Design review of an antibody Fv against a bacterial N-acetyltransferase domain-containing protein

Target sequence: MKDIIWKIKSFEELSIHELYEILKVRQEVFVVEQTCYYLDADGYDQKALHLFAEKEGKVVAYSRIFPKGVKYPETSIGRVLTHPDFRNLKLGKTLIQFALETIKTRFNTTECRISAQDYLIKFYSDFGFQDTGKKYLEDDIPHTEMARK

Starting Fv, numbered sequentially along each chain: VH: EVQLQESGPSLVKPSQTLSLTCSVTGDSITRSVWSWIRKFPGNKLEYMGYISSSGSTYYHPSLKSRISITRDTSKNQYYLQLNSVTTEDTATYYCARGSLDYWGQGTSVTVSS VL: DIVLTQSPATLSVTPGDSVSLSCRASQSIENKLHWYQQKSHESPRLLIKYASIRMSGIPSRFSGSGSGTDFTLSINSVETEDFGMYFCQQRYILPLTFGGGTKLEIK

Computed backbone of the complex, before any changes:
Amino acid sequence: MKDIIWKIKSFEELSIHELYEILKVRQEVFVVEQTCYYLDADGYDQKALHLFAEKEGKVVAYSRIFPKGVKYPETSIGRVLTHPDFRNLKLGKTLIQFALETIKTRFNTTECRISAQDYLIKFYSDFGFQDTGKKYLEDDIPHTEMARK
Amino acid sequence: EVQLQESGPSLVKPSQTLSLTCSVTGDSITRSVWSWIRKFPGNKLEYMGYISSSGSTYYHPSLKSRISITRDTSKNQYYLQLNSVTTEDTATYYCARGSLDYWGQGTSVTVSS
Amino acid sequence: DIVLTQSPATLSVTPGDSVSLSCRASQSIENKLHWYQQKSHESPRLLIKYASIRMSGIPSRFSGSGSGTDFTLSINSVETEDFGMYFCQQRYILPLTFGGGTKLEIK
């Protein structure tokens, strides 16, 4: 815990080095570990707040947070990850707690909508997200749309 | 190149269980989603369900009480079981990778006494 | 379930003709529509994904368009190997569903 530094930055506030480490960990998790070949830098990063944890110069937890109207009429959280080598630190809960607090304080709302991988439905449910019933395959990965008031 | 091949009986009696195997080469069934689809006489296609990379399953609601999709990762095979078949289950059965970009050649199954 | 309605059911043409096949969804499916070809005694072949993206190896005479509820597969200058069944399929929501098909046959 004492070696972990949490940051929230707009795209313009990111240093070149922070941006590089964010994109690196996203590729390590979503492309390499999950073996899903897609263009991860999708043009939405410029519209997001970037919430991340650093340890020893590495990004060990990350998400991007969208204001209303970018991905959904509500706010949204996406690219949720923990670094595979640091999952013993159990940062996923803290990451979502900080993301929701950021939505409340920066966007003055509690409403949030996400596209959740199915294996994480229980995890998001513990934060008040509810299954909307819309289920689908995204890049051959089962997903459920979830909403939080 | 990814290849899928169905195998199993071509004739099954009513009330019995239809069991089919899909053998996959050129890709690992621990990646992606692996599906079963059937084509009825008259060219109607029905998506039956899948098994995911984690081993979780999805079943078409109309089949949910009768269908089971399982896998053996050591053999790189996945399986369809359809219980209590009737003549209405007569169809050509296909296995396919989740994006449905690779299909097996299909196996014709007739349900008849 | 999302119903996909294909029209016409049968389309009789001479090689060299250009044709359009229609698929209409019972609700908006955004661009989440795939097109398949199935020739006699073959398995289905994915032609177009996400309404308009042609798969590798598919001839350029095939193109797809549309979004929301109305989708079109176009074939410019039909060739003899193009005759067979064409199916649309939605991937917007489970269960995945297919249209009833259009048979493209020689006149």

All structures and binding outcomes here come from a model, and none has been measured.

Round 1 mutates VH Ser32 to Val and VH Val33 to Ala in CDR-H1. Ser32 hydrogen-bonds to target Asp140, while Val33 rests against target Leu137, Asp140 and Pro142. The pair is predicted to be advantageous and becomes the running best. Val32 packs against Asp140 and Ile141, and Ala33 keeps Pro142 while forming a backbone-to-backbone hydrogen bond with Asp140. VH Gly98 and Ser99 also gain bonds to Asp140, although VL Arg91 loses its salt bridge there. The smaller residue at 33 may let the backbones approach, but neither mutation is tested alone.

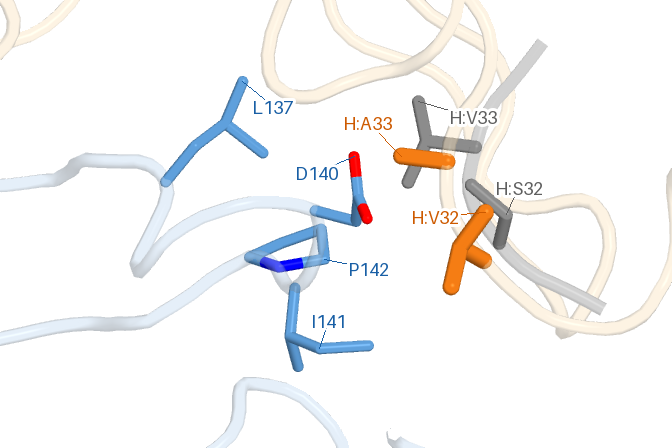
VH Ser32 to Val and Val33 to Ala near target Leu137, Asp140, Ile141 and Pro142, with old side chains gray, new ones orange and target residues blue. In every panel, a dashed line is a polar contact in that particular model; the description keeps to bonds found in a majority of the models.

Round 2 takes VH Ser99 to Arg and VL Ile93 to Leu. Ser99, in CDR-H3, touches target Asp139 and bonds to Asp140; Ile93, in CDR-L3, lies against target Lys134. Predicted affinity is far lower, and the model cannot place the Fv reliably. Arginine might suit these acidic neighbors in charge yet be too long for the space.

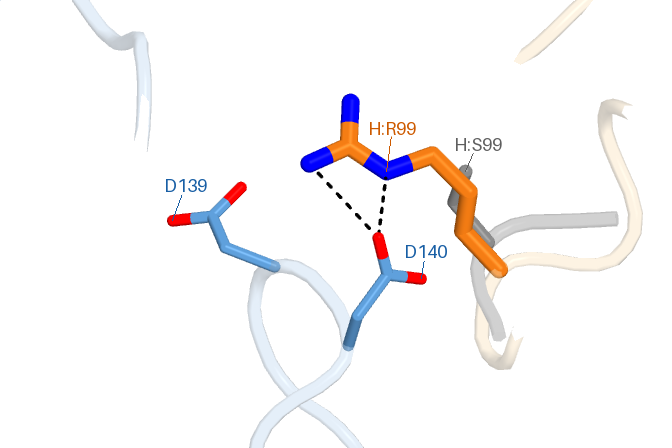
VH Ser99 to Arg beside target Asp139 and Asp140.

In round 3, VH Gly98 goes to Tyr and VL Tyr50 to Val. The glycine backbone bonds to target Asp140, and Tyr50, in CDR-L2, bonds to target Asp139. The variant is far inferior by the score and has no dependable binding mode. A ring at 98 could crowd the acidic loop, while valine lacks the tyrosine's hydroxyl.

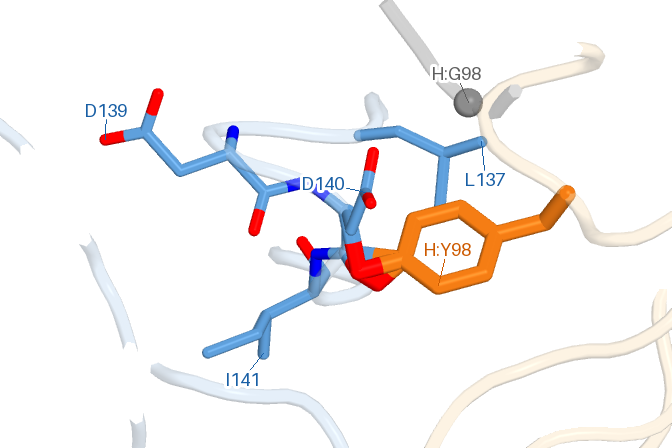
VH Gly98 to Tyr near target Leu137, Asp139, Asp140 and Ile141.

Round 4 changes VL Tyr92 to Trp and VL Leu94 to Arg in CDR-L3. Tyr92 touches and hydrogen-bonds to target Lys134; Leu94 pairs its backbone with target Lys135 and packs against that residue and Tyr136. The mutations are predicted to be severely damaging, leaving the placement uncertain. Losing the hydroxyl could matter, as could bringing positive charge toward the lysines.

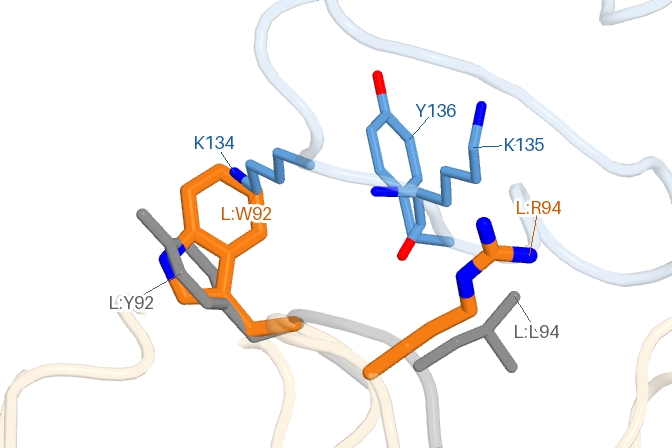
VL Tyr92 to Trp and Leu94 to Arg, laid onto the earlier pose beside target Lys134, Lys135 and Tyr136.

Round 5 combines VH Arg31 to Asn with VL Lys32 to Leu. Arg31 lies against target Thr35 and bonds to its backbone, whereas Lys32, in CDR-L1, makes no lasting contact. Predicted affinity is much lower, and no convincing complex emerges. Asparagine may be too short to replace arginine, and both mutations remove positive charge from an Fv that faces an acidic loop.

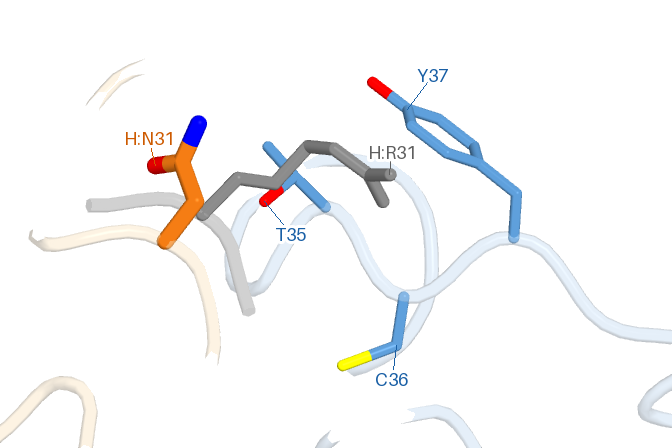
VH Arg31 to Asn near target Thr35, Cys36 and Tyr37.

Round 6 introduces VH Ala33 to Ile and VH Tyr50 to Arg. Ala33 bonds to the target Asp140 backbone and touches Pro142; Tyr50, in CDR-H2, covers target Leu137 and Pro142. By the score this design is greatly inferior, and its orientation is unresolved. Isoleucine may hold the backbones apart, and arginine would put charge against a nonpolar patch.

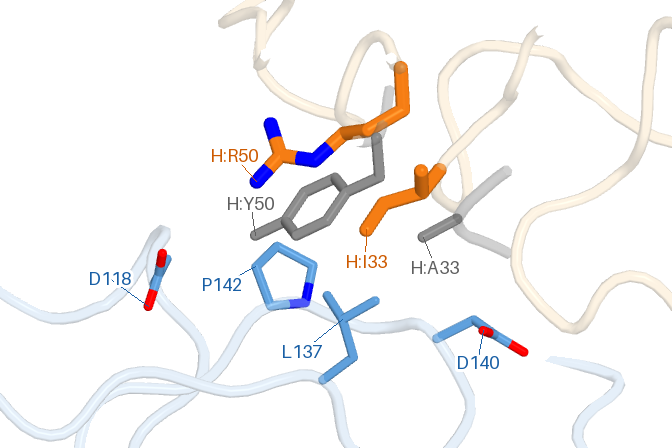
VH Ala33 to Ile and Tyr50 to Arg near target Asp118, Leu137, Asp140 and Pro142.

Round 7 pairs VH Gly98 to Tyr with VL Ile93 to Phe, at residues that bond to target Asp140 and touch target Lys134, respectively. The combination is predicted to be very damaging, with no trustworthy pose. Tyr98 has now fared badly with different partners, which suggests crowding at 98 without clearing Phe93.

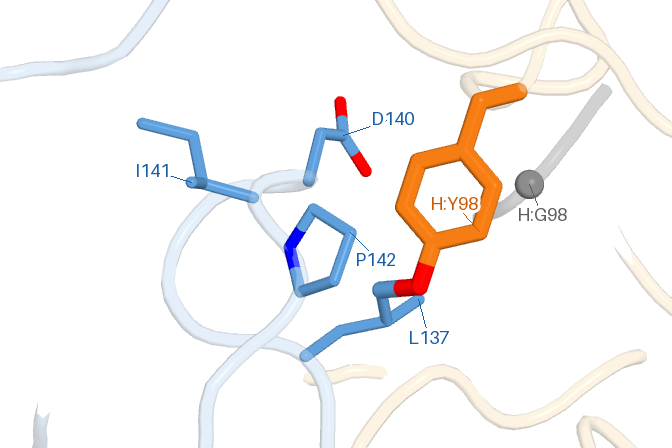
VH Gly98 to Tyr near target Leu137, Asp140, Ile141 and Pro142.

Round 8 mutates VH Arg31 to Leu and VH Ala33 to Lys, whose original residues bond to the backbones of target Thr35 and Asp140, respectively. Predicted affinity is far lower, and the model settles on no clear arrangement. Leucine's side chain cannot donate a hydrogen bond, and lysine probably needs more room than position 33 offers.

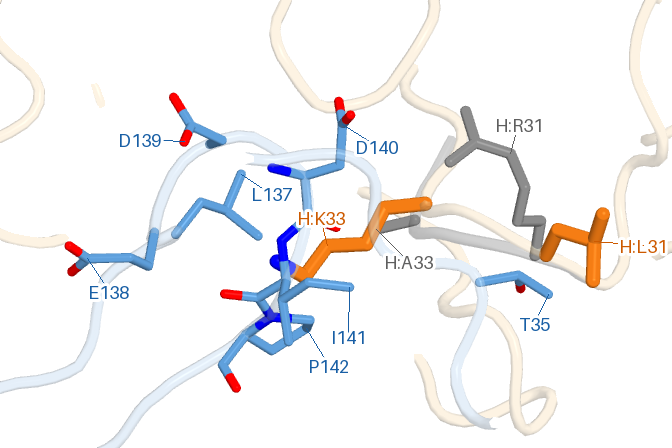
VH Arg31 to Leu and Ala33 to Lys, laid onto the earlier pose near target Thr35 and the stretch from Leu137 to Pro142.

Round 9 changes VH Arg97 to Gly and VH Ser99 to Arg. Both original residues touch target Asp140, and Ser99 also bonds to it and touches Asp139. The result is far inferior by the score. Gly97 has no stable contact, and Arg99 instead bonds to target Gln34 and Thr35. VL Arg91 regains its salt bridge, but VH Gly98 and VL Tyr50 lose their bonds to the aspartates. The long side chain seems to reach elsewhere at the expense of the hold on the acidic loop.

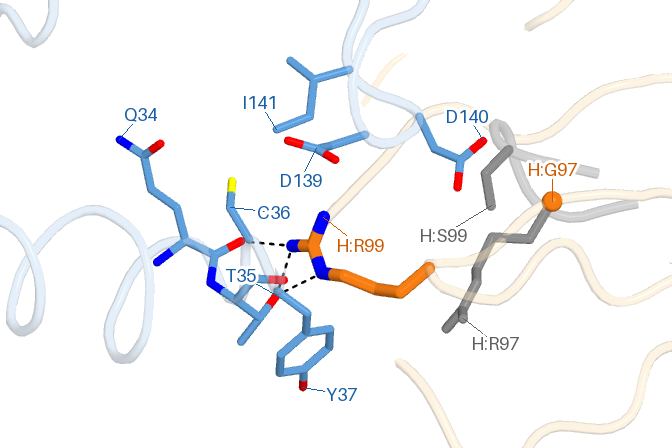
VH Arg97 to Gly and Ser99 to Arg, with the old binder laid onto the new pose, near target Gln34 to Tyr37 and Asp139 to Ile141.

In round 10, VH Ala33 becomes Ile and VH Gly98 becomes Ala. Both bond to target Asp140 through their backbones. The pair is predicted to be strongly damaging. Ile33 packs against target Leu137 and Pro142 and Ala98 against Asp140, but both backbone bonds disappear, and VH Val32 loses its packing. The VL Arg91 salt bridge returns without rescuing the design. Even modest added bulk appears to keep the target loop from seating closely.

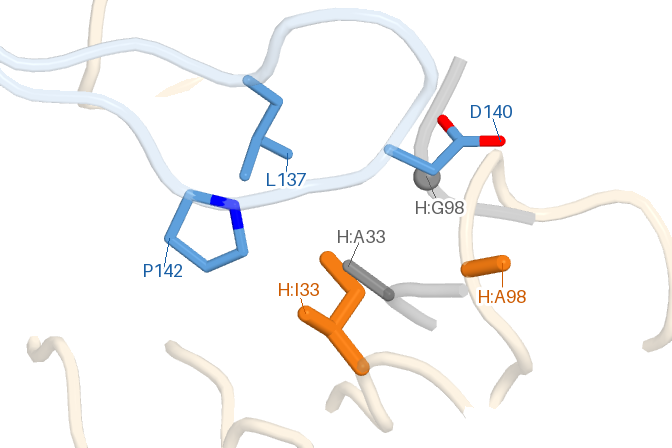
VH Ala33 to Ile and Gly98 to Ala near target Leu137, Asp140 and Pro142.

Round 11 tries VH Ser52 to Asp and VH Ser99 to Thr. Ser52, in CDR-H2, only grazes target Pro142, while Ser99 touches Asp139 and bonds to Asp140. Predicted affinity is lower. Asp52 packs against Pro142, and Thr99 keeps the Asp140 bonds but loses Asp139. VH Gly98, VL Tyr50 and VL Arg91 also lose bonds to the aspartates, with Arg91 switching to the target Leu137 backbone. Threonine's branch may shift the loop, or a carboxylate may be unwelcome beside proline.

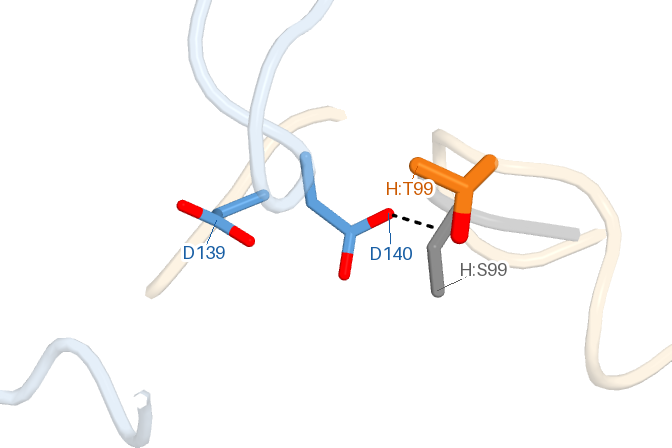
VH Ser99 to Thr beside target Asp139 and Asp140.

Round 12 takes VH Tyr50 to Arg and VH Gly98 to Gln. The tyrosine covers target Leu137 and Pro142, and the glycine bonds to Asp140. The score marks this variant as far inferior, and its placement is unreliable. The same explanations plausibly apply as before: charge on a nonpolar patch and too much bulk at 98.

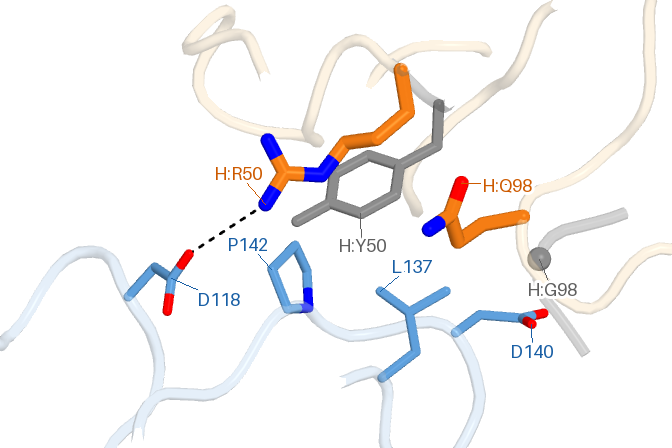
VH Tyr50 to Arg and Gly98 to Gln near target Asp118, Leu137, Asp140 and Pro142.

Round 13 mutates VL Arg91 to Leu and VL Leu96 to Met in CDR-L3. Arg91 bonds to the target Asp139 backbone, and Leu96 just brushes target Leu137. This design is superior by the score and becomes the running best, retaining the round 1 mutations. Leu91 lightly touches target Tyr136 and Leu137, while Met96 packs against Leu137. VH Ala33 shifts from Pro142 to Leu137 and VH Ser52 picks up Pro142, although VH Val32 loses Ile141 and VH Gly98 loses its bond. A more nonpolar enclosure of Leu137 likely outweighs the lost bonds, but credit belongs to the pair.

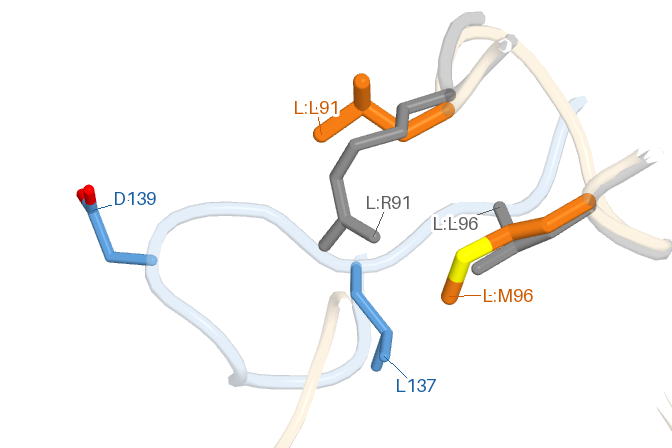
VL Arg91 to Leu and Leu96 to Met near target Leu137 and Asp139.

Round 14 changes VH Arg97 to Met and VH Ser99 to Asn. Arg97 now only skims target Asp140, to which Ser99 bonds through its backbone. The mutations are predicted to be tolerated, with little change, and are not carried forward. Met97 is similarly peripheral, while Asn99 keeps the backbone bond, touches target Leu137 and bonds to its backbone. The contacts do not explain why these additions bring no gain.

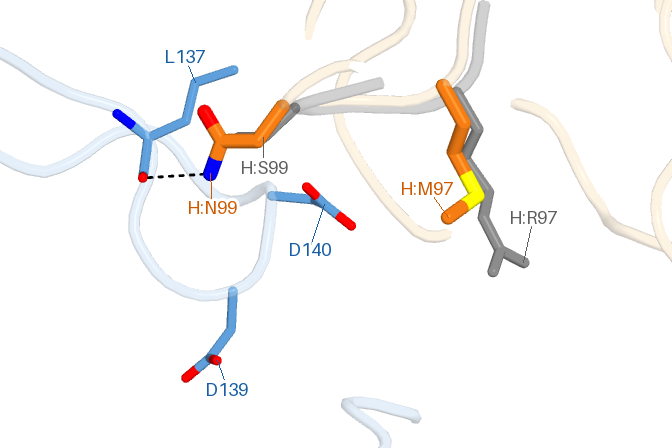
VH Arg97 to Met and Ser99 to Asn near target Leu137, Asp139 and Asp140.

The best design overall comes from round 13 and carries VH Val32, VH Ala33, VL Leu91 and VL Met96. Its predicted affinity is far higher than that of the starting Fv, with moderate confidence in the modelled interface.

Final Fv: VH: EVQLQESGPSLVKPSQTLSLTCSVTGDSITRVAWSWIRKFPGNKLEYMGYISSSGSTYYHPSLKSRISITRDTSKNQYYLQLNSVTTEDTATYYCARGSLDYWGQGTSVTVSS VL: DIVLTQSPATLSVTPGDSVSLSCRASQSIENKLHWYQQKSHESPRLLIKYASIRMSGIPSRFSGSGSGTDFTLSINSVETEDFGMYFCQQLYILPMTFGGGTKLEIK

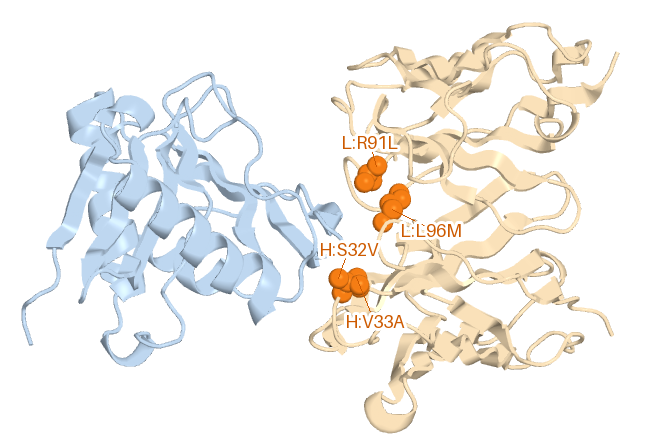
The final complex, with the target pale blue, the binder pale orange and side chains that differ from the start as orange spheres.

The predictions favor a close fit around the target's stretch from Lys134 to Pro142. Its Asp140 is held by backbone hydrogen bonds from VH Ala33 and Ser99, with VH Val32 packed alongside. That fit appears to need alanine at VH 33, glycine at VH 98 and a compact polar residue at VH 99. Target Leu137 and Pro142 favor largely nonpolar cover from VH Tyr50 and VL Met96, with VL Leu91 nearby. At the edges, the best design keeps VL Tyr92 and Ile93 on target Lys134, VL Leu94 along Lys135 and Tyr136, and VH Arg31 on Thr35 and Tyr37.

Because every mutation comes with a partner, these preferences remain inferences. The predictions argue against bulk at VH 33 or 98, arginine at VH 50 or 99, and disturbing those edge contacts. They give little reason to pursue a salt bridge from VL 91 to target Asp140, which appears only in designs inferior by the score. VH Asp101 remains close to the like charge of Asp140, an untested liability at a site where backbone bonds and snug nonpolar packing seem to matter most.